# Candidate Notes: a Minibinder Against a MarR Family Regulator

The target is a MarR family transcriptional regulator from Oxalobacteraceae, and the chain shown may be one domain of it. MarR proteins are bacterial regulators that bind DNA.

Target sequence: MASPKKSVKTVSVEATTLYMLAAAHHGVRTQIEAALKQFDLTPIQYTVLSVIEHKPGLSSAALARRFYVSPQNMGQLLTLLEQRGLLTRAENPENRRLLIVNLTEEGRSIQALGAIQMQAVERAALKNVPADSIDAFRDTLSIVVNTLRS

The binder is a 72-residue minibinder, and its starting sequence is the first baseline.

Starting binder sequence: NEEQDEFFKDAMELLEETLKEVEENADGDDEEENERKLRFARQASKIVLRLAKRYGNKKAAKQFREFLKKIQ

Modelled complex:
């Protein structure tokens, strides 16, 4: 054991908390993917439908910015959903360079049924967490999320 | 399975609650909103009926088929 001491002052990036966040994320994503499979939706496709339902009148460009994807990638995603009859795109009459995205009746129905499944995934993931701890957990998680966004 | 049965139960509760809201507001000023709720209920019922048939769940399929007939 005679190698020179070249210690860099680093600590393991595997903090116990960060590892648990990654494991929780993986578990939730797996269950969301399974729950949405019956609707032939990926998690991002469902989330896009949900955003359109709850914020009507968004343009495809605004959606691309909101989801941190290129306009081309968002356009491809929206084309797939439009081909399935879940949404429509129309020119904004006040700015014809903008395409406004709206859900169809089927899109709204699938979004609502998907929300039932999302609620079930959340209940299952939290079922062993004491009820009086859930608000504190959500508050602490929100602080971490906001810290990482800024 | 148990997860399927829970989904069909929750879906039926959503649809029945929607229909109840329409019936409670039958004399109301929101005729357009009631028509929107009925359109939603019909479309969602059709989707769930297709899922029930895909899974071979005859009980759920019968329930949603009967619900569709009730709301036309």
């Amino acid at each position: 054991m005679a190698s020179p001491k070249k210690s860099v002052k680093t600590v393991s990036v595997e903090a116990t908390t960060l590892y648990m966040l990654a494991a929780a994320h993986h578990g939730v994503r797996t269950q969301i993917e399974a729950a949405l499979k019956q609707f032939d939706l990926t998690p991002i496709q469902y989330t896009v439908l949900s955003v359109i339902e709850h914020k009507p009148g968004l343009s495809s460009a605004a959606l691309a910015r909101r989801f941190y994807v290129s306009p081309q990638n968002m356009g491809q995603l929206l084309t797939l959903l439009e081909q399935r009859g879940l949404l429509t795109r129309a020119e904004n009459p006040e700015n014809r360079r903008l395409l406004i995205v709206n859900l169809t009746e089927e899109g709204r129905s699938i979004q609502a049924l998907g929300a039932i499944q999302m609620q079930a995934v959340e209940r299952a993931a939290l079922k062993n967490v004491p009820a009086d701890s859930i608000d504190a957990f959500r508050d602490t998680l929100s602080i971490v999320v906001n810290t990482l966004r800024s | 399975n148990e997860e399927q049965d829970e989904f069909f139960k929750d879906a039926m509760e959503l649809l029945e609650e929607t229909l109840k809201e329409v019936e409670e507001n039958a004399d109301g000023d929101d005729e357009e909103e009631n028509e929107r709720k009925l359109r939603f209920a019909r479309q969602a019922s059709k989707i769930v009926l297709r899922l029930a048939k895909r899974y071979g769940n005859k009980k759920a399929a019968k329930q949603f088929r009967e619900f569709l007939k009730k709301i036309q």

The structures and binding effects described here are all computed; none has been measured.

The site on the target is mostly helical. Its greasy part is F39, I110, L113 and I116, with A112 alongside. Around that lie acidic E105 and E106, basic R123, and polar Q38, S109 and Q117, with D40 in a nearby loop.

Two binder helices cover this surface. From helix 1, F7 and L14 supply hydrophobic contact, while E6 and D10 form salt bridges with the target's R123. From helix 2, F40, I47, V48 and L51 cover more of the greasy surface, R39 and R50 pair with E105 and E106, and Q43, R54 and Y55 make contacts that include polar ones. A44 adds a hydrogen bond from its backbone to S109.

Each candidate below changes the current baseline, and replaces it only if it is predicted to do better.

## 1. I47→R

This candidate replaces the isoleucine at position 47, in helix 2, with arginine. It is predicted to bind far more weakly, so the starting design remains the baseline. I47 sits against the target's S109, I110 and L113. The prediction gives no reliable placement for R47, so its new contacts cannot be described. A likely reason for the drop is that a long, charged side chain suits the greasy surface of I110 and L113 poorly.

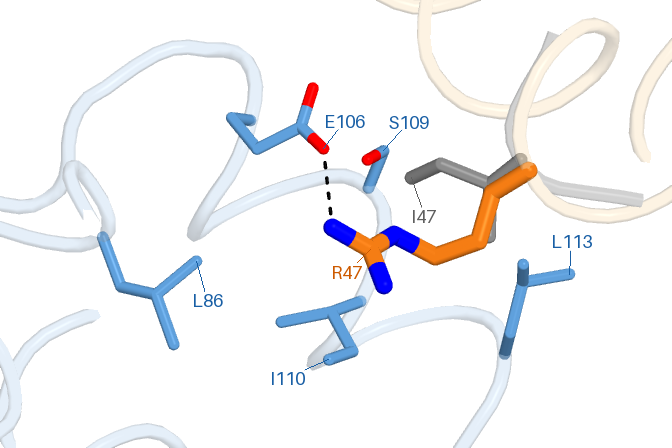
Close-up of I47→R with target residues L86, E106, S109, I110 and L113; the old side chain is gray, the new one orange and the target's residues blue. The close-ups each come from a single predicted structure, whose polar contacts are dashed; the text counts only contacts that most of the models share.

## 2. D10→Y, F40→L and Y55→F

Three substitutions arrive together: D10→Y in helix 1, and F40→L and Y55→F in helix 2. The candidate ranks far lower in the predictions, and the baseline is unchanged. In the baseline, D10 touches the target's I116 and forms a salt bridge with R123, F40 lies against S109 and A112, and Y55 hydrogen-bonds to Q38. None of the new side chains is placed reliably. Tyrosine at 10 cannot supply the negative charge that faced R123, which may contribute, but the three effects cannot be separated.

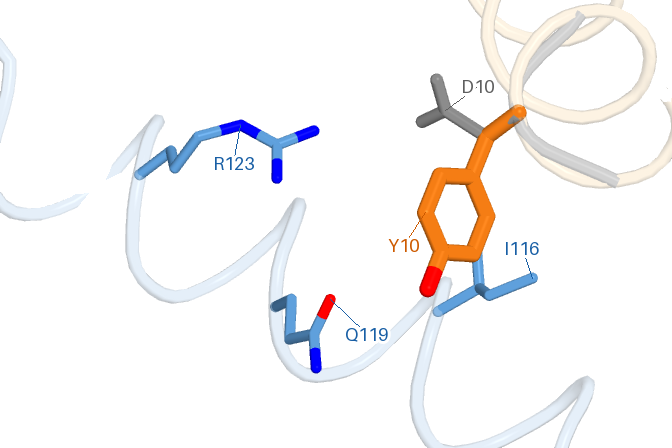
Close-up of D10→Y, laid onto the earlier design's pose, with target residues I116, Q119 and R123.

## 3. L51→Q

Here the leucine at position 51, in helix 2, becomes glutamine. The substitution is predicted to be deleterious, and the baseline stays. L51 rests on the target's F39, a hydrophobic side chain meeting an aromatic one. Where Q51 would settle is uncertain. Glutamine is similar in size but polar, so the loss probably reflects a poorer match to F39.

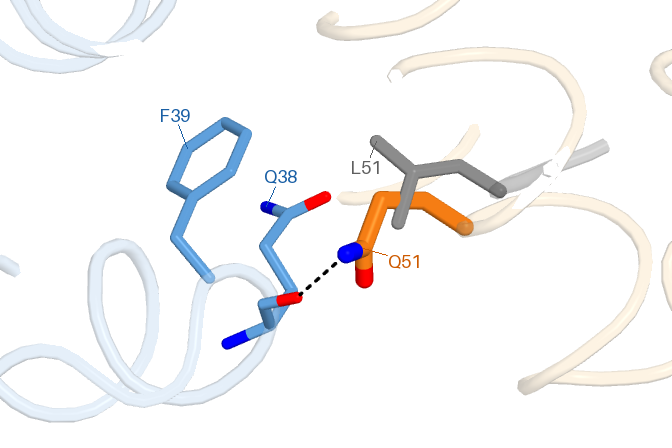
Close-up of L51→Q with target residues Q38 and F39.

## 4. A11→I

The small alanine at position 11, in helix 1, gives way to isoleucine. The modelled interaction gets far weaker, and the baseline is kept. A11 makes only slight contact with the target's L113 and I116. Isoleucine is also hydrophobic, so polarity is not the obvious problem; its extra bulk may be more than this spot accommodates. The placement of I11 is too uncertain to confirm that.

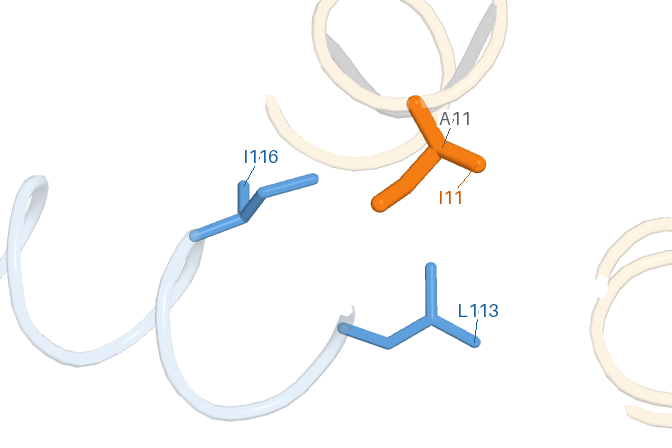
Close-up of A11→I, laid onto the earlier design's pose, with target residues L113 and I116.

## 5. R39→H

At position 39, in helix 2, histidine replaces arginine. This candidate is predicted to bind more weakly than the baseline, which carries on unchanged. R39 forms a salt bridge with the target's E105. No dependable contact can be assigned to H39. Histidine is smaller and often uncharged near neutral pH, so it is plausibly a less dependable partner for an acidic residue.

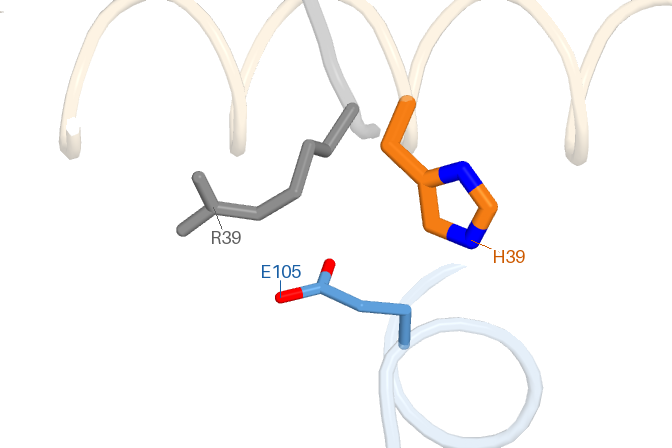
Close-up of R39→H with target residue E105.

## 6. V48→L

Valine 48, in helix 2, becomes leucine, a slightly larger hydrophobic residue. The predicted effect is neutral: the candidate ranks about level with the baseline and does not replace it. Both side chains rest on the target's L113, which fits the idea that either greasy residue can serve here. Elsewhere, the binder's D10 loses its contact with I116, with no clear change in the overall prediction.

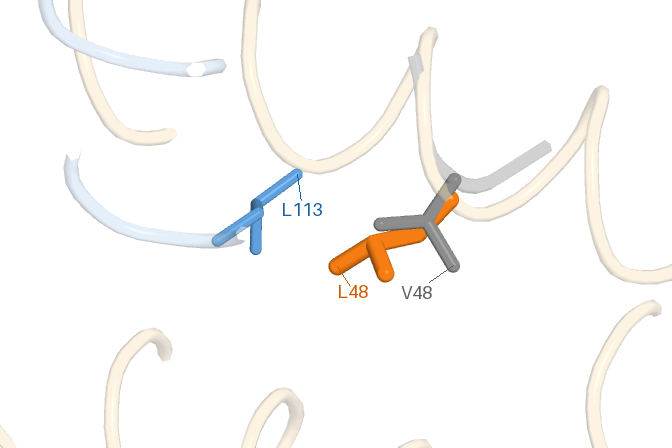
Close-up of V48→L with target residue L113.

## 7. L51→R

Position 51 is tested again, this time with arginine in place of leucine. The candidate ranks lower in the predictions, leaving the baseline as it was. L51 lies against the target's F39, whereas R51 only grazes Q38 and F39. The salt bridge between the binder's R50 and the target's E106 also disappears. As with glutamine at this position, a likely cause is the loss of a hydrophobic side chain facing F39.

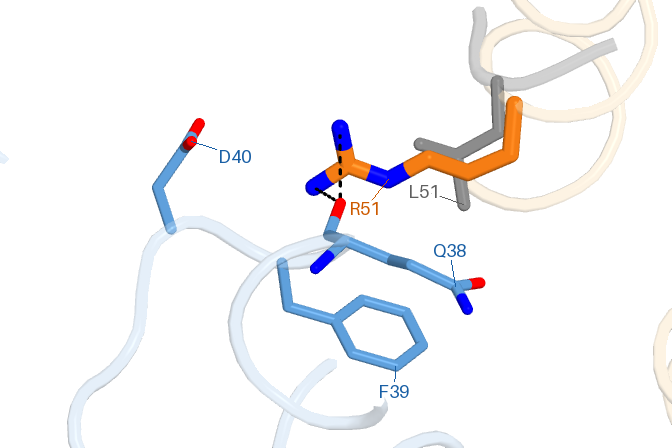
Close-up of L51→R with target residues Q38, F39 and D40.

## 8. F40→T, Q43→Y and R50→L

This candidate combines three helix 2 substitutions: F40→T, Q43→Y and R50→L. Together they are predicted to weaken binding by a large margin, and the baseline holds. Before the change, F40 covers the target's S109 and A112, Q43 touches E106 and S109, and R50 forms a salt bridge with E106. The new side chains have no trustworthy placement. Leucine cannot replace the charge of R50, which may be part of the loss, though the share of each substitution is unknown.

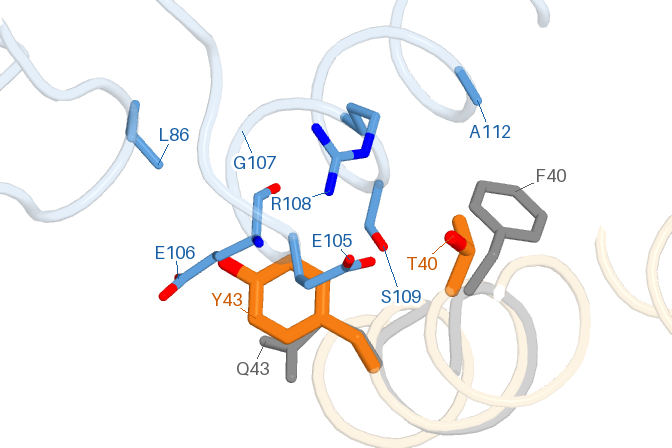
Close-up of F40→T and Q43→Y, laid onto the earlier design's pose, with target residues L86, E105, E106, G107, R108, S109 and A112.

## 9. E6→D, R39→F and R50→Y

Three charged positions change at once: E6→D in helix 1, with R39→F and R50→Y in helix 2. The modelled interaction becomes far weaker, so the baseline does not move. E6 pairs with the target's R123, R39 with E105 and R50 with E106. Aspartate keeps the negative charge at 6, but phenylalanine and tyrosine remove both positive charges facing the acidic pair. That loss is a reasonable suspect, although the set does not isolate it and the new contacts are unresolved.

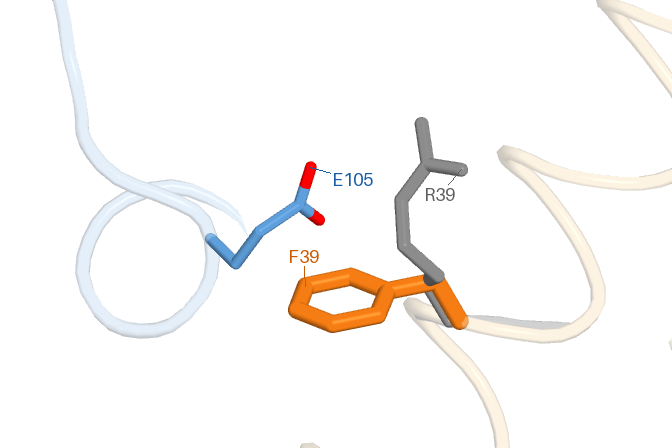
Close-up of R39→F, laid onto the earlier design's pose, with target residue E105.

## 10. L14→Q

Leucine 14, in helix 1, is exchanged for glutamine. The result is a predicted loss of binding strength, and the baseline remains in place. Both L14 and Q14 touch the target's I116, and the binder's A44 even gains contact with L113. Counting partners therefore does not explain the drop. The quality of the contact may: glutamine sets a polar group against a purely hydrophobic residue.

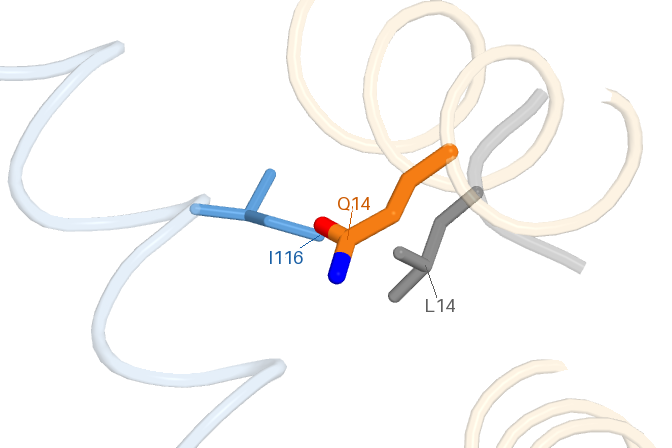
Close-up of L14→Q with target residue I116.

## 11. Y55→L

At position 55, in helix 2, leucine takes the place of tyrosine. The substitution is predicted to be strongly deleterious, and the baseline is retained. Y55 hydrogen-bonds to the target's Q38. Leucine's side chain cannot form a hydrogen bond, so an unsatisfied polar partner is a probable part of the problem. L55 itself has no reliable modelled position.

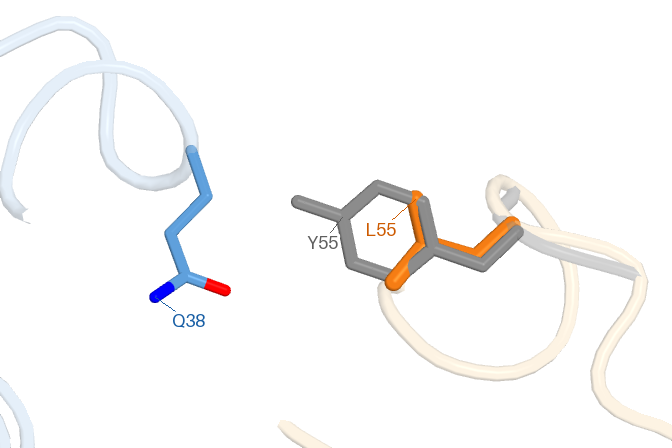
Close-up of Y55→L, laid onto the earlier design's pose, with target residue Q38.

## 12. L51→F

Phenylalanine now replaces leucine at position 51. This candidate is predicted to bind more weakly, and the baseline keeps its leucine. F51 still covers the target's F39 and adds contact with Q38, so the contacts alone do not account for the result. Because phenylalanine is hydrophobic too, greasiness cannot be the whole requirement here; its larger, rigid ring may fit less well than leucine.

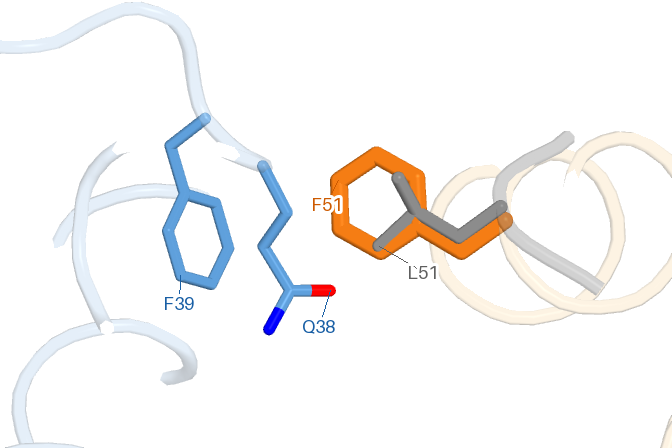
Close-up of L51→F with target residues Q38 and F39.

## 13. Q43→E

The neutral glutamine at position 43, in helix 2, becomes negatively charged glutamate. The candidate ranks far lower in the predictions, and the baseline stands. Q43 touches the target's E106 and S109, with E105 close by. E43 cannot be placed with confidence, but like charges repel, so a new acid beside the target's own acidic residues is a likely source of the loss.

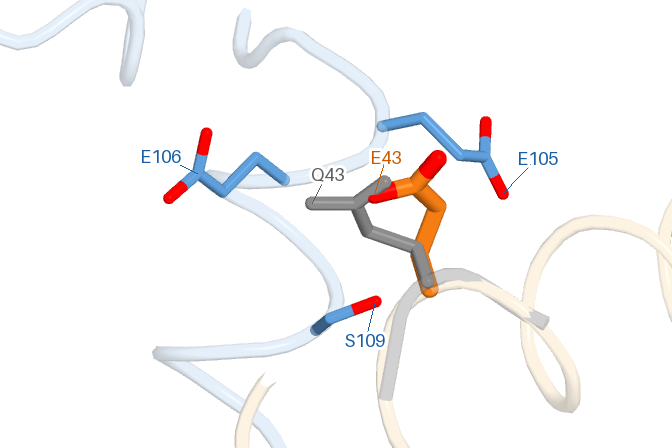
Close-up of Q43→E with target residues E105, E106 and S109.

## 14. Q43→M

The same glutamine is now replaced by methionine, which is also uncharged but more hydrophobic. This candidate is predicted to bind more tightly and becomes the new baseline. M43 keeps the contacts with the target's E106 and S109 and adds one with E105. The gain may come from this broader contact, made without placing a negative charge near the two glutamates.

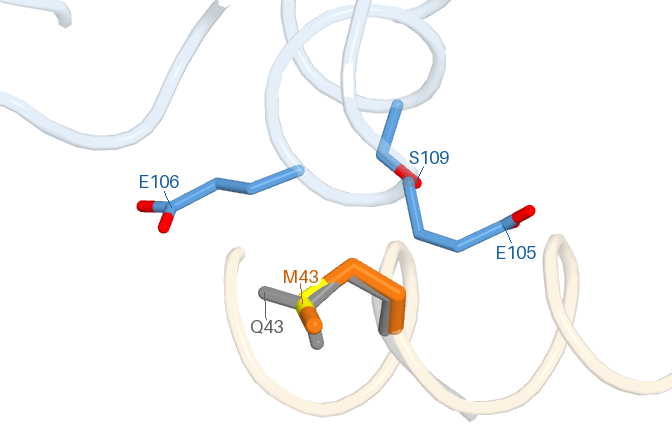
Close-up of Q43→M with target residues E105, E106 and S109.

## 15. Y55→Q

With M43 in place, tyrosine 55 is replaced by glutamine. The substitution is predicted to be beneficial, and the baseline now carries both M43 and Q55. In the preceding baseline, Y55 makes only marginal contact with the target's Q38; Q55 hydrogen-bonds to it. The binder's Q4 also gains a hydrogen bond to Q38, while the salt bridge from R50 to E106 is lost. The improved polar match at Q38 plausibly outweighs that loss.

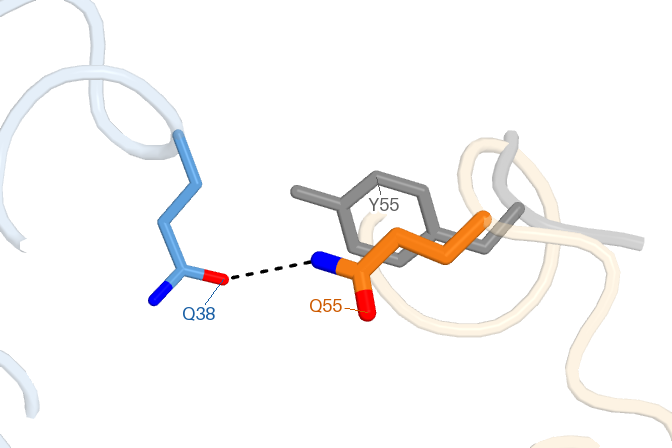
Close-up of Y55→Q with target residue Q38.

## 16. F7→L

Phenylalanine 7, in helix 1, becomes leucine. The modelled interaction gets far weaker, and the baseline is not replaced. F7 reaches the target's F39, L113, I116 and Q117, but L7 keeps only Q117. Some contacts appear elsewhere, including salt bridges from the binder's R50 to E106 and R54 to D40, while Q4 loses its hydrogen bond to Q38. Leucine is hydrophobic but smaller and not aromatic, so it probably fills this greasy area poorly.

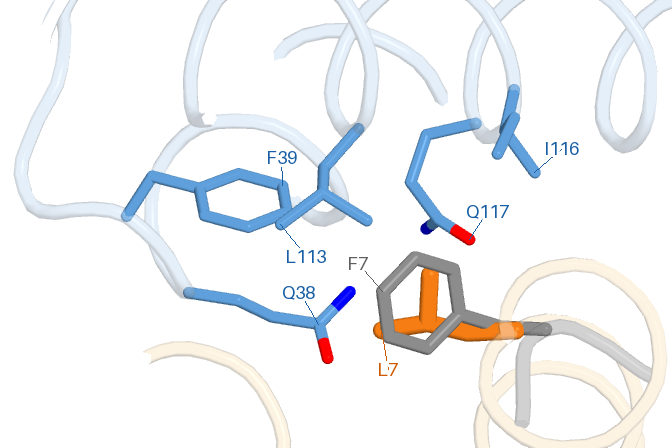
Close-up of F7→L with target residues Q38, F39, L113, I116 and Q117.

## 17. E2→K, E6→Q and D10→E

Three helix 1 substitutions are made together: E2→K, E6→Q and D10→E. The candidate ranks higher in the predictions and becomes the baseline. Position 2 has no steady contact with the target before or after. Q6 gives up the salt bridge that E6 made with the target's R123, but E10 maintains one and also touches I116. The longer acidic side chain at 10 may help it do both. Elsewhere, the binder's R54 gains a salt bridge with D40, and Q4 loses its hydrogen bond to Q38. The gain belongs to the set, not to any one member.

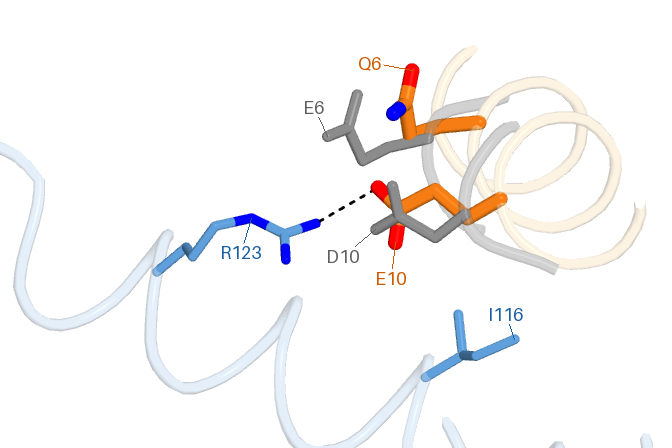
Close-up of D10→E and E6→Q with target residues I116 and R123.

## 18. F7→T, V48→Y and Q55→T

This candidate changes F7→T in helix 1 and V48→Y and Q55→T in helix 2. It is predicted to bind far more weakly, and the baseline is kept. F7 covers the target's Q38, F39, L113, I116 and Q117, V48 rests on L113, and Q55 hydrogen-bonds to Q38. None of the replacements has a dependable placement. Threonine is much smaller than phenylalanine, so lost hydrophobic cover at 7 is a plausible contributor, but the substitutions are not separated.

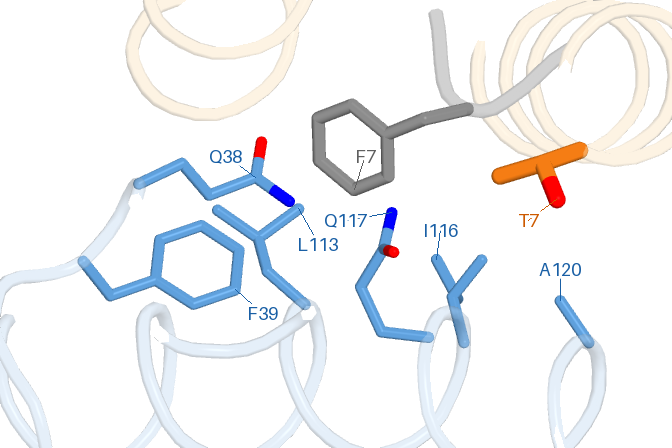
Close-up of F7→T with target residues Q38, F39, L113, I116, Q117 and A120.

## The final design

The best design is the baseline left by the E2→K, E6→Q and D10→E candidate. It also carries Q43→M and Y55→Q, and is predicted to bind far more tightly than the starting design.

Final binder sequence: NKEQDQFFKEAMELLEETLKEVEENADGDDEEENERKLRFARMASKIVLRLAKRQGNKKAAKQFREFLKKIQ

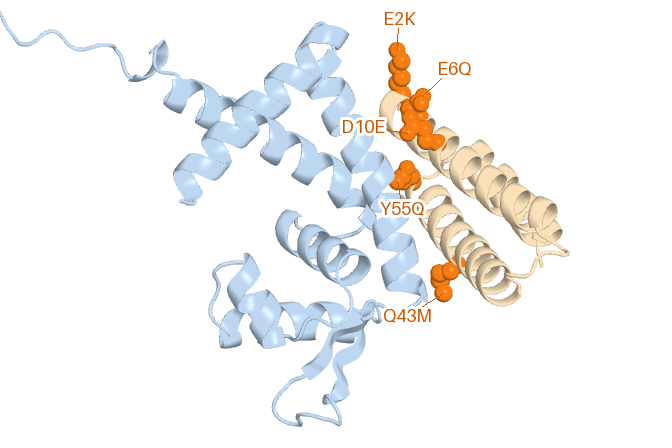
The whole final complex, with the target pale blue, the binder pale orange and the side chains that differ from the start shown as orange spheres.

## What this target wants from a binder

The predictions favor a hydrophobic core that matches the target's F39, I110, L113 and I116. Binder position 7 favors phenylalanine: leucine alone costs a great deal, and threonine appears in a poor combination. Position 51 favors leucine over glutamine, arginine and even phenylalanine, so both greasiness and shape seem to matter. Leucine at 14 and isoleucine at 47 are favored over the polar or charged replacements tried. Position 48 accepts valine or leucine. Position 11 favors a small alanine over isoleucine. F40 covers S109 and A112, but its replacements were tested only in groups, so its own importance is less certain.

Around that core, charge should complement the target. Arginine at 39 is favored opposite E105. Arginine at 50 faces E106, though its replacements were never tested alone. At 43, uncharged methionine is favored over glutamine, while glutamate is strongly disfavored beside the acidic pair. An acidic residue at 10 can pair with R123; glutamate there belongs to a favorable set, as does glutamine at 6, but neither has been credited separately.

Near Q38, glutamine at 55 is favored over tyrosine, and leucine does poorly. R54 adds a side-chain hydrogen bond to the backbone of Q38 and a salt bridge with D40, but it was never varied. The main things to avoid are polar or charged groups against the greasy patch, negative charge near E105 and E106, and added bulk at position 11.